Target, the bacterial cell shape determination protein CcmA: MKSESDLKIEKLLKKGVKIPNPESIEIGPEVDTNRISGDGVVIYSGCKIFGRSMLILQGSILGYEGPVTIESCQIGPHVELKGGFFRNAVFLKKSSMGSGANVREGTILEEESSGRPPRL

Starting minibinder, 86 residues: QPLNLSREEYLEAARDLVKYLFDLFGIPGADNLRVEEREGSDGYPALRFINPQGRSFLFKSASAFAEAFPLQFGETAEEYIRRKRQ

Computed backbone of the complex, before any changes:
């Protein structure tokens, strides 16, 4: 008998989510797999994903540098969360956070403008 | 320009988005939000909405607001305001 997490992982794999090590990740019982895009999404080893409001849009990558534990975040397209803990936050398109992050509610992260001069 | 909204319309839509996020994340006090305005760009202030317990969300720019709004509501802030005010 498969766990609810295992059934959700199977559904994500079937819709196209890349999960290199599926036995290493956990998907919480409240997570709606219909809110996770199958287009270009990658979930690396050790990631844990929780919360009924969880949203992951196309092209987003979780856990490349280390495990991500994430709860109830709104993840826009092409976001990269390299490792750490994230809760009740909004990540707008093409934003990224390096490994070791600890993010709480009240955060709305935009694409970083590194390499461009600041506006005066 | 990041928005096609009056200042009043911007504040209304932003308040509604923060109420939605408070509810989405299970944070109380969404009906008692105060707003703090800070210098922004392109004619729109940066906005912080704060509940009585000091928990808040900040839109650092009108462009951050303009992008965040359709992510949550599935339509632009402009479309939302026009529909709401029919």
């Amino acid at each position: 008998m498969k766990s609810e997490s295992d059934l959700k992982i199977e559904k994500l794999l079937k819709k196209g989510v890349k999960i290199p090590n599926p036995e290493s990740i956990e998907i919480g019982p409240e997570v709606d797999t219909n809110r996770i895009s199958g287009d270009g999404v990658v979930i690396y080893s050790g990631c844990k994903i929780f919360g009924r409001s969880m949203l992951i849009l196309q092209g987003s990558i979780l856990g490349y540098e280390g495990p991500v534990t994430i709860e109830s975040c709104q993840i826009g397209p092409h976001v990269e969360l390299k490792g750490g803990f994230f809760r009740n936050a909004v990540f707008l398109k093409k934003s990224s956070m390096g490994s070791g992050a600890n993010v709480r509610e009240g955060t709305i992260l935009e694409e970083e403008s590194s390499g461009r001069p600041p506006r005066l | 320009q990041p928005l096609n909204l009056s200042r009043e319309e911007y504040l209304e839509a932003a308040r509604d988005l923060v109420k939605y996020l408070f509810d989405l994340f299970g944070i109380p006090g969404a009906d008692n939000l105060r707003v703090e305005e800070r210098e922004g760009s392109d004619g729109y202030p940066a906005l912080r909405f704060i509940n009585p317990q000091g928990r808040s969300f900040l839109f650092k720019s009108a462009s951050a607001f303009a992008e965040a709004f359709p992510l949550q509501f599935g339509e632009t802030a402009e479309e939302y305001i026009r529909r709401k005010r029919q």

The site consists mostly of target loops. The binder's first helix lies against target Ser53, Gln74 and Asn88 through Val90. Its third strand runs past target Glu105, Gly106 and Ile108, and its second helix reaches target Gln74, Leu92, Lys93 and Glu110. All structures and binding outcomes described here are computed predictions, not measurements.

Each step modifies the reference, meaning the best design so far. Residues belong to the binder unless marked as the target's.

## Step 1: Tyr20His, Ala30Pro, Phe59Ile

Phe59, on the third strand, rests against target Ile108, while Tyr20 in the first helix and Ala30 in a loop make no lasting contact. The variant ranks higher and becomes the reference. Ile59 only grazes target Ile108, which Ala68 now meets. The smaller side chain may let the second helix settle closer, though no single substitution can be credited.

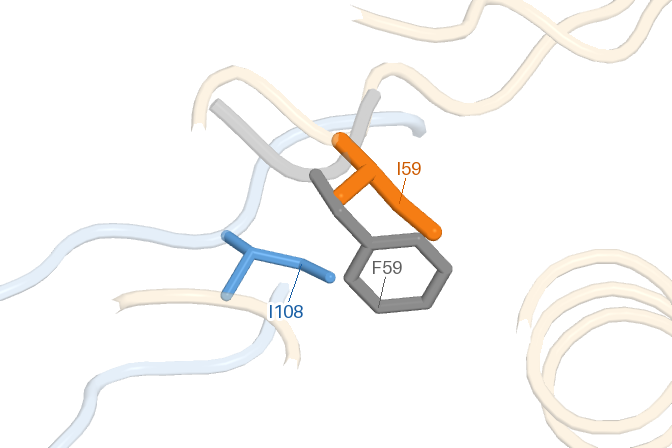
Phe59Ile beside target Ile108, with the old side chain in gray, the new one in orange and the target's residues in blue. These views use one predicted model apiece and draw its polar contacts as dashes; only those that persist from model to model count as bonds in the text.

## Step 2: Leu58Ala, Ala64Gly, Ala68Ile

Leu58 shares a backbone hydrogen bond with target Gly106. On the second helix, Ala64 touches target Glu110 and Ala68 touches target Ile108. This combination ranks far lower, and no reliable binding arrangement is predicted. Glycine may loosen the helix, or isoleucine may crowd the interface.

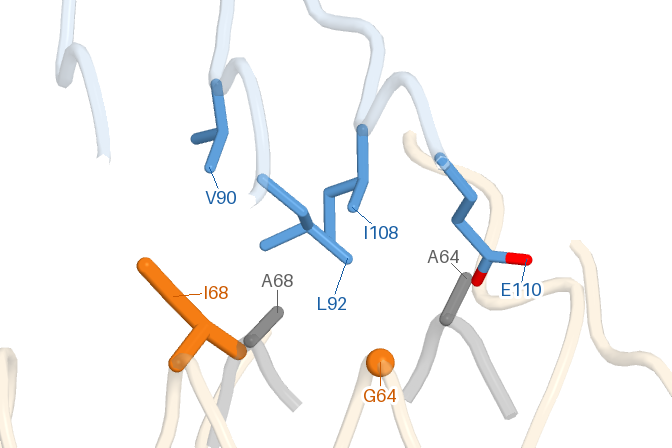
Ala68Ile and Ala64Gly with target Val90, Leu92, Ile108 and Glu110.

## Step 3: Leu58Ser, Leu71Tyr

Leu58 pairs with the backbone of target Gly106, and Leu71, on the second helix, brushes target Leu55, Leu57, Val90 and Leu92. The result ranks far lower. Ser58 keeps the pairing, and Tyr71 makes broader contact, including a hydrogen bond to the backbone of target Lys93. However, Leu24 and Phe25 lose target Gln74, and Ser63 loses its bond to target Glu110, suggesting that the larger ring displaces the binder.

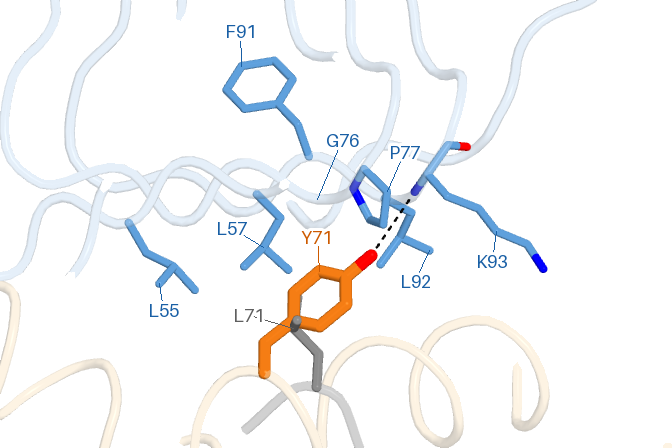
Leu71Tyr among target Leu57, Gly76, Pro77, Leu92 and Lys93.

## Step 4: Phe25Leu, Ser61Val, Leu71Ile

Phe25, on the first helix, lies against target Ser72, Gln74, Asn88 and Ala89. Loop residue Ser61 hydrogen-bonds to target Glu110, and Leu71 skims the target's hydrophobic patch. Replacing all three ranks far lower and leaves the binder's placement uncertain. Losing the aromatic ring or the serine hydroxyl could be responsible.

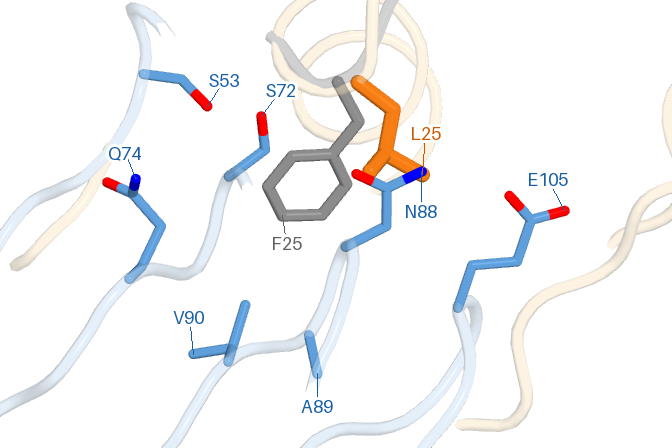
Phe25Leu, overlaid on the earlier design's pose, near target Ser72, Gln74, Asn88 and Ala89.

## Step 5: Leu58Glu

Leu58, on the third strand, holds target Gly106 through its backbone alone. With glutamate here the design ranks higher, and the substitution is carried forward. The backbone bond persists and nothing new forms, so the contacts do not explain the gain.

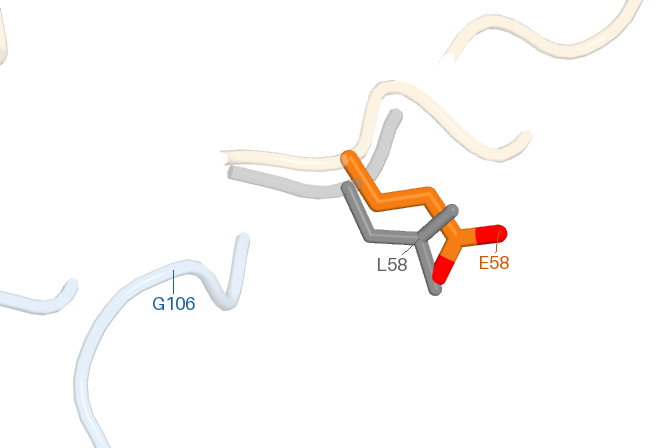
Leu58Glu next to target Gly106.

## Step 6: Arg38Glu

Arg38 sits on the first strand, with no persistent target contact. The charge reversal ranks lower and is dropped. Glu38 does not engage the target either, so any cause is presumably indirect, perhaps through the binder's fold or overall charge.

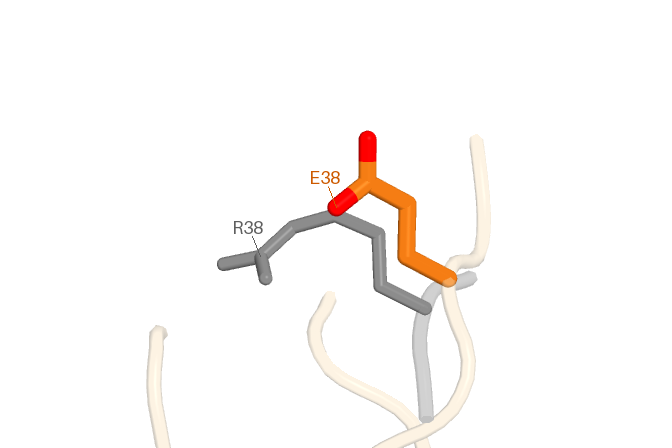
Arg38Glu, with no target residue near enough to draw.

## Step 7: Val18Ala, Ile27Leu, Lys60Gln

Loop residue Ile27 lightly touches target Asn88 and Glu105. Val18 in the first helix and Lys60 in a loop have no regular target partner. The variant ranks far lower, without a dependable model of the complex. The old contacts explain little, and weakened packing within the binder is one possibility.

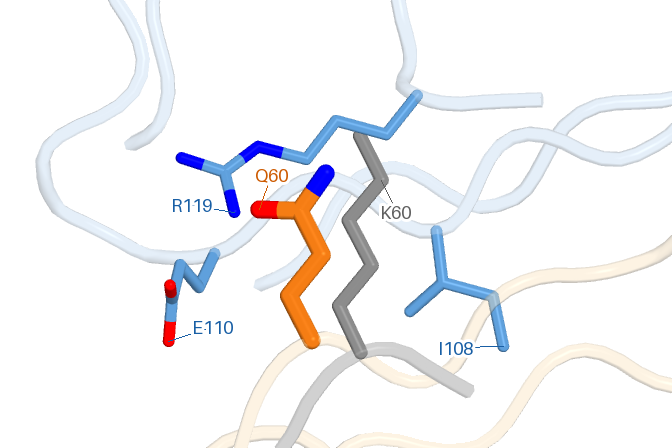
Lys60Gln with target Ile108, Glu110 and Arg119.

## Step 8: Phe25Tyr, Glu58Ser

Phe25 nestles among target Ser72, Gln74, Asn88 and Ala89, while Glu58 makes the backbone bond to target Gly106. Together these substitutions rank far lower, and the binder cannot be placed with confidence. The tyrosine hydroxyl may not fit, but Ser58 also appears in step 3 and could share the blame.

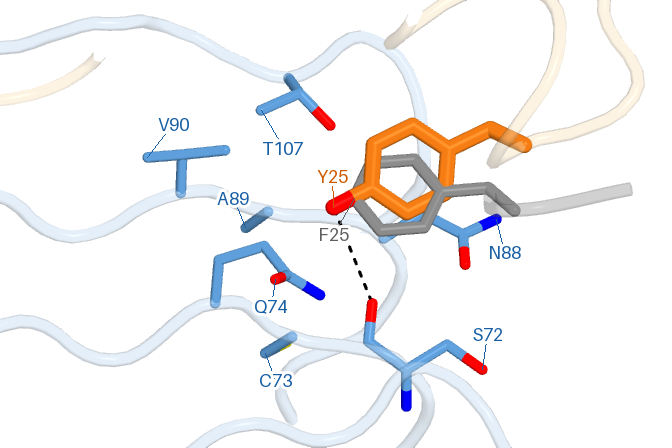
Phe25Tyr among target Ser72, Gln74, Asn88 and Ala89.

## Step 9: Glu58Phe, Ile59Phe, Gln72Glu

Glu58 pairs with target Gly106, Ile59 grazes target Ile108, and Gln72, on the second helix, hydrogen-bonds to target Gln74. The design ranks far lower. Both hydrogen bonds disappear, as does that between Ser63 and target Glu110. Phe59 regains target Ile108 while Ala68 loses it, reversing the exchange in step 1. The added aromatic contact apparently cannot offset these losses.

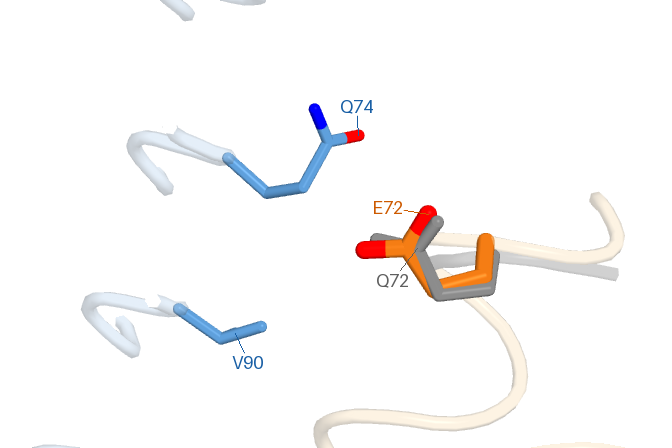
Gln72Glu with target Gln74 and Val90.

## Step 10: Ile27Val, Phe57Lys, Ala64Thr

Phe57, on the third strand, covers target Gly106, Thr107 and Ile108. Ile27 brushes target Asn88 and Glu105, and Ala64 just reaches target Leu92, Ile108 and Glu110. This set ranks far lower and yields no trustworthy bound structure. A charge in place of the ring, or a branched side chain at 64, may be poorly tolerated.

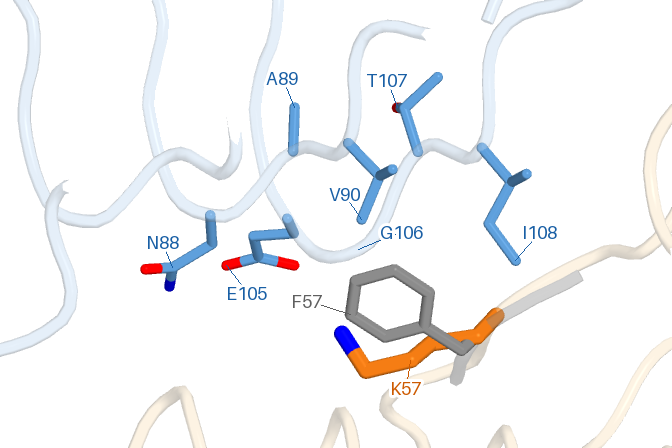
Phe57Lys near target Val90, Gly106, Thr107 and Ile108.

## Step 11: Gly26Glu

Gly26 lies in a loop and makes no consistent target contact. The variant ranks about level, so the reference keeps glycine. Glu26 forms a salt bridge with target Arg52, but such pairs often add little where water competes for the charges, as it may here.

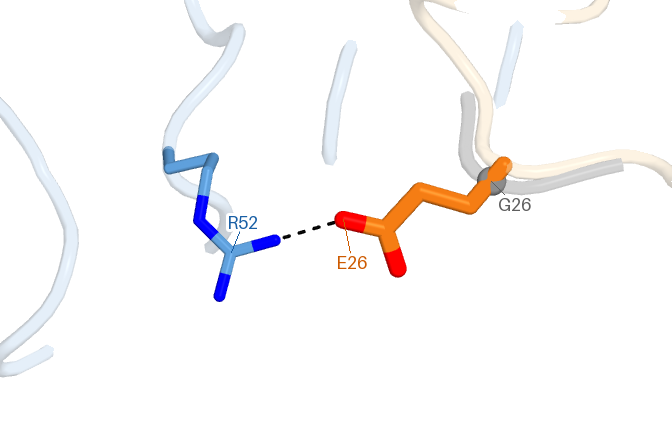
Gly26Glu and target Arg52.

## Step 12: Ala64Phe, Glu67Asp

Ala64 sits lightly against target Leu92, Ile108 and Glu110. One helical turn along, Glu67 touches target Leu92 and Lys93 and bonds to the latter's backbone. The pair ranks far lower, with no convincing complex predicted. Crowding by phenylalanine is plausible, although aspartate's shorter reach may contribute.

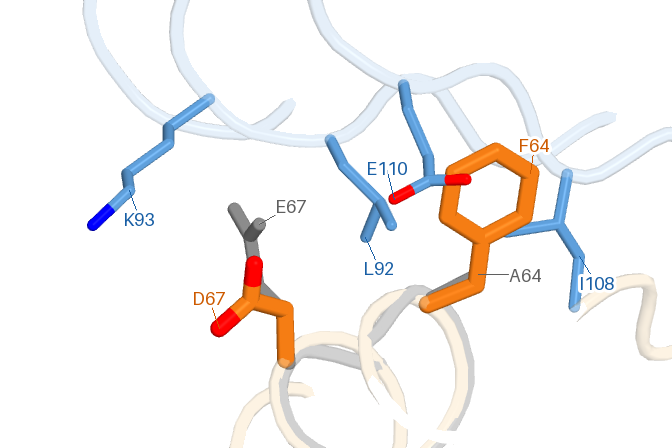
Ala64Phe and Glu67Asp, overlaid on the earlier design's pose, with target Leu92, Lys93, Ile108 and Glu110.

## Step 13: Ser61Asn

Ser61 donates a hydrogen bond to target Glu110. The ranking is essentially unchanged, and serine stays. Asn61 bonds to the same partner, which suggests that either small polar donor can serve.

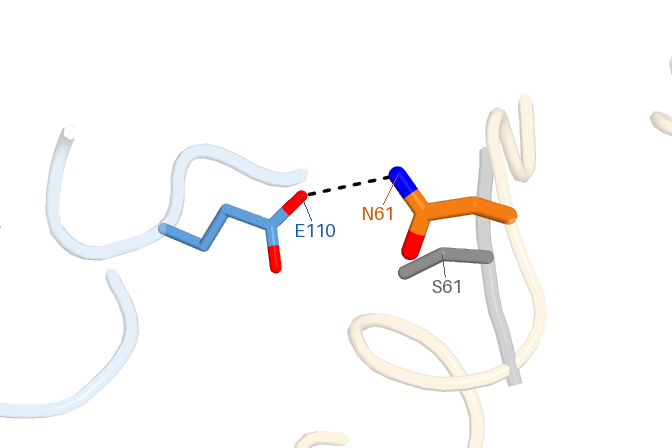
Ser61Asn beside target Glu110.

## Step 14: Phe57Val, Glu67Ser

Phe57 spans target Gly106 through Ile108, and Glu67 engages target Leu92 and Lys93. This variant ranks higher and takes over as the reference. Val57 retains only target Gly106, and Ser67 only target Leu92. Ile27 settles against target Glu105, while Phe25 leaves target Ser72 and Gln74. Smaller side chains may allow better seating despite the lost contacts, but this step does not separate their effects.

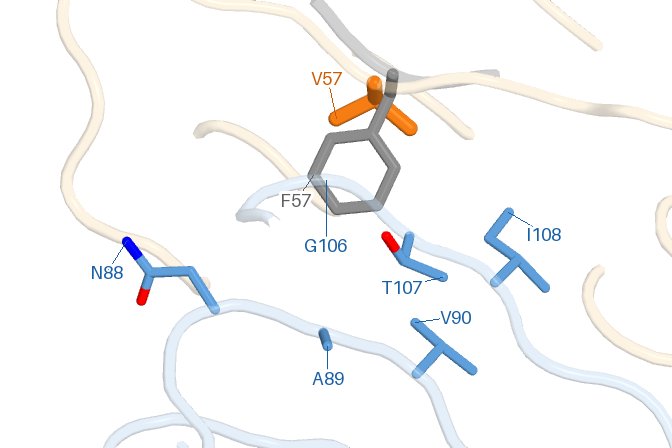
Phe57Val near target Val90, Gly106, Thr107 and Ile108.

## Step 15: Ile27Thr, Glu58Pro, Ser63Ala

Ile27 rests on target Glu105, Glu58 pairs with target Gly106, and Ser63, on the second helix, bonds to target Glu110. The outcome is a far lower rank and an unresolved binding position. Each change could contribute: threonine is more polar, proline lacks a backbone amide hydrogen, and alanine has no hydroxyl.

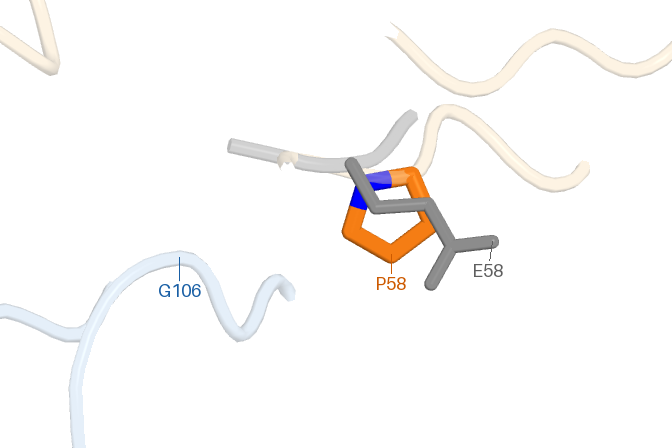
Glu58Pro next to target Gly106.

## Step 16: Ala64Lys

Ala64 touches target Glu110 and hydrogen-bonds to it through its own backbone. Lysine here ranks far lower. It forms a salt bridge with target Glu110, but the hydrogen bonds from Ser61, Ser63 and the position 64 backbone vanish, and Ile27 loses target Glu105. The long side chain seems to disrupt a network worth more than the new charge pair.

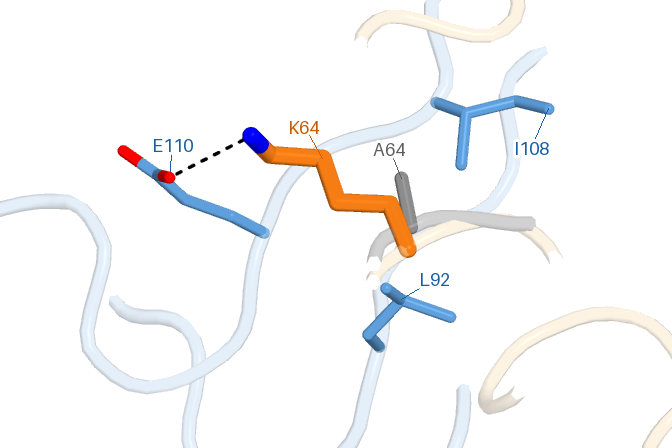
Ala64Lys with target Leu92, Ile108 and Glu110.

## Step 17: Val57Phe, Gln72Met

Val57 contacts target Gly106, and Gln72 hydrogen-bonds to target Gln74. The variant ranks lower. Phe57 again reaches target Thr107 and Ile108, while Met72 touches target Gln74 without bonding. Ala64 gains target Ile108 but loses its backbone bond to target Glu110, and Ile27 leaves target Glu105. The lost hydrogen bonds may outweigh the extra packing.

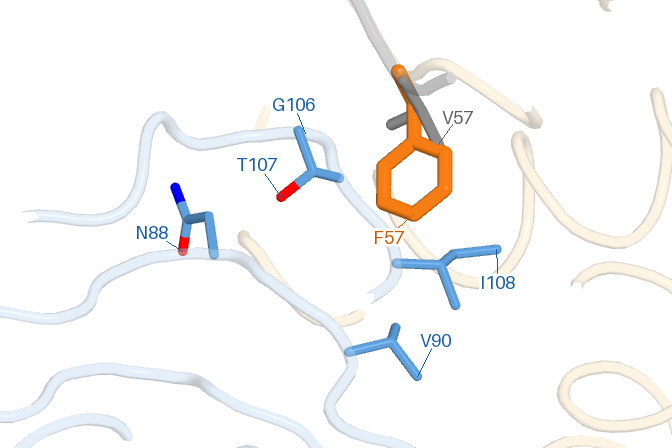
Val57Phe near target Val90, Gly106, Thr107 and Ile108.

## Step 18: Gln72Arg

Gln72 both lies against target Gln74 and hydrogen-bonds to it. With arginine, the design ranks far lower. Arg72 keeps a hydrogen bond but loses the packing and approaches target Arg35, so repulsion between positive charges is a likely cause.

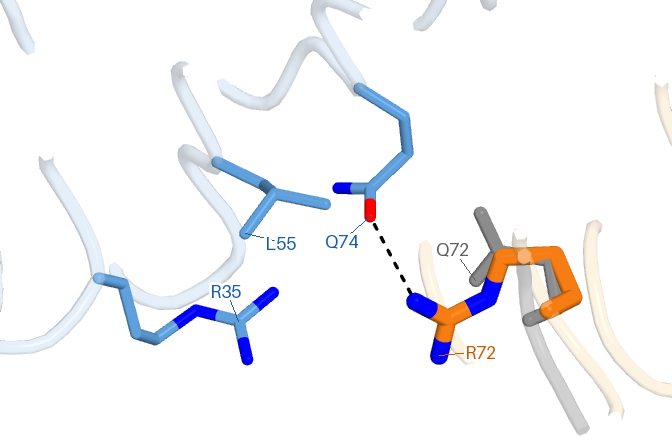
Gln72Arg with target Arg35, Leu55 and Gln74.

## Final design

The best design comes from step 14 and ranks far higher than the start, with a confidently predicted interface. It carries Tyr20His, Ala30Pro, Phe57Val, Leu58Glu, Phe59Ile and Glu67Ser.

Final sequence: QPLNLSREEYLEAARDLVKHLFDLFGIPGPDNLRVEEREGSDGYPALRFINPQGRSVEIKSASAFASAFPLQFGETAEEYIRRKRQ

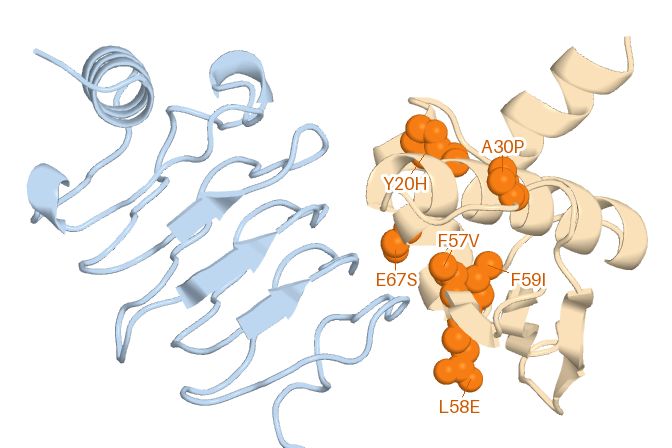
The final complex, with the target in pale blue, the binder in pale orange and side chains that differ from the start as orange spheres.

## What this target wants

The predictions favor hydrophobic side chains along the first helix and the following loop: Leu21 on target Val90, Leu24 on target Ser53 and Gln74, Phe25 on target Asn88 and Ala89, and Ile27 on target Glu105. On the third strand, the best design has Arg55 salt-bridged to target Glu105 and the Glu58 backbone bonded to target Gly106, flanked by valine and isoleucine rather than aromatic rings.

Around target Glu110, they favor small hydrogen-bond donors at 61 and 63 and alanine at 64. The small Ser67 and Ala68 fit against target Leu92 and Ile108, and neutral Gln72 suits target Gln74.

They argue against lysine at 64, arginine at 72 and glutamate at 38, each tested alone. Replacing Phe25 or Leu71, or putting proline at 58, also looks risky, though that evidence comes only from combined substitutions. Above all, the predictions favor preserving the hydrogen bonds to target Gly106 and Glu110 over adding bulk or a new salt bridge.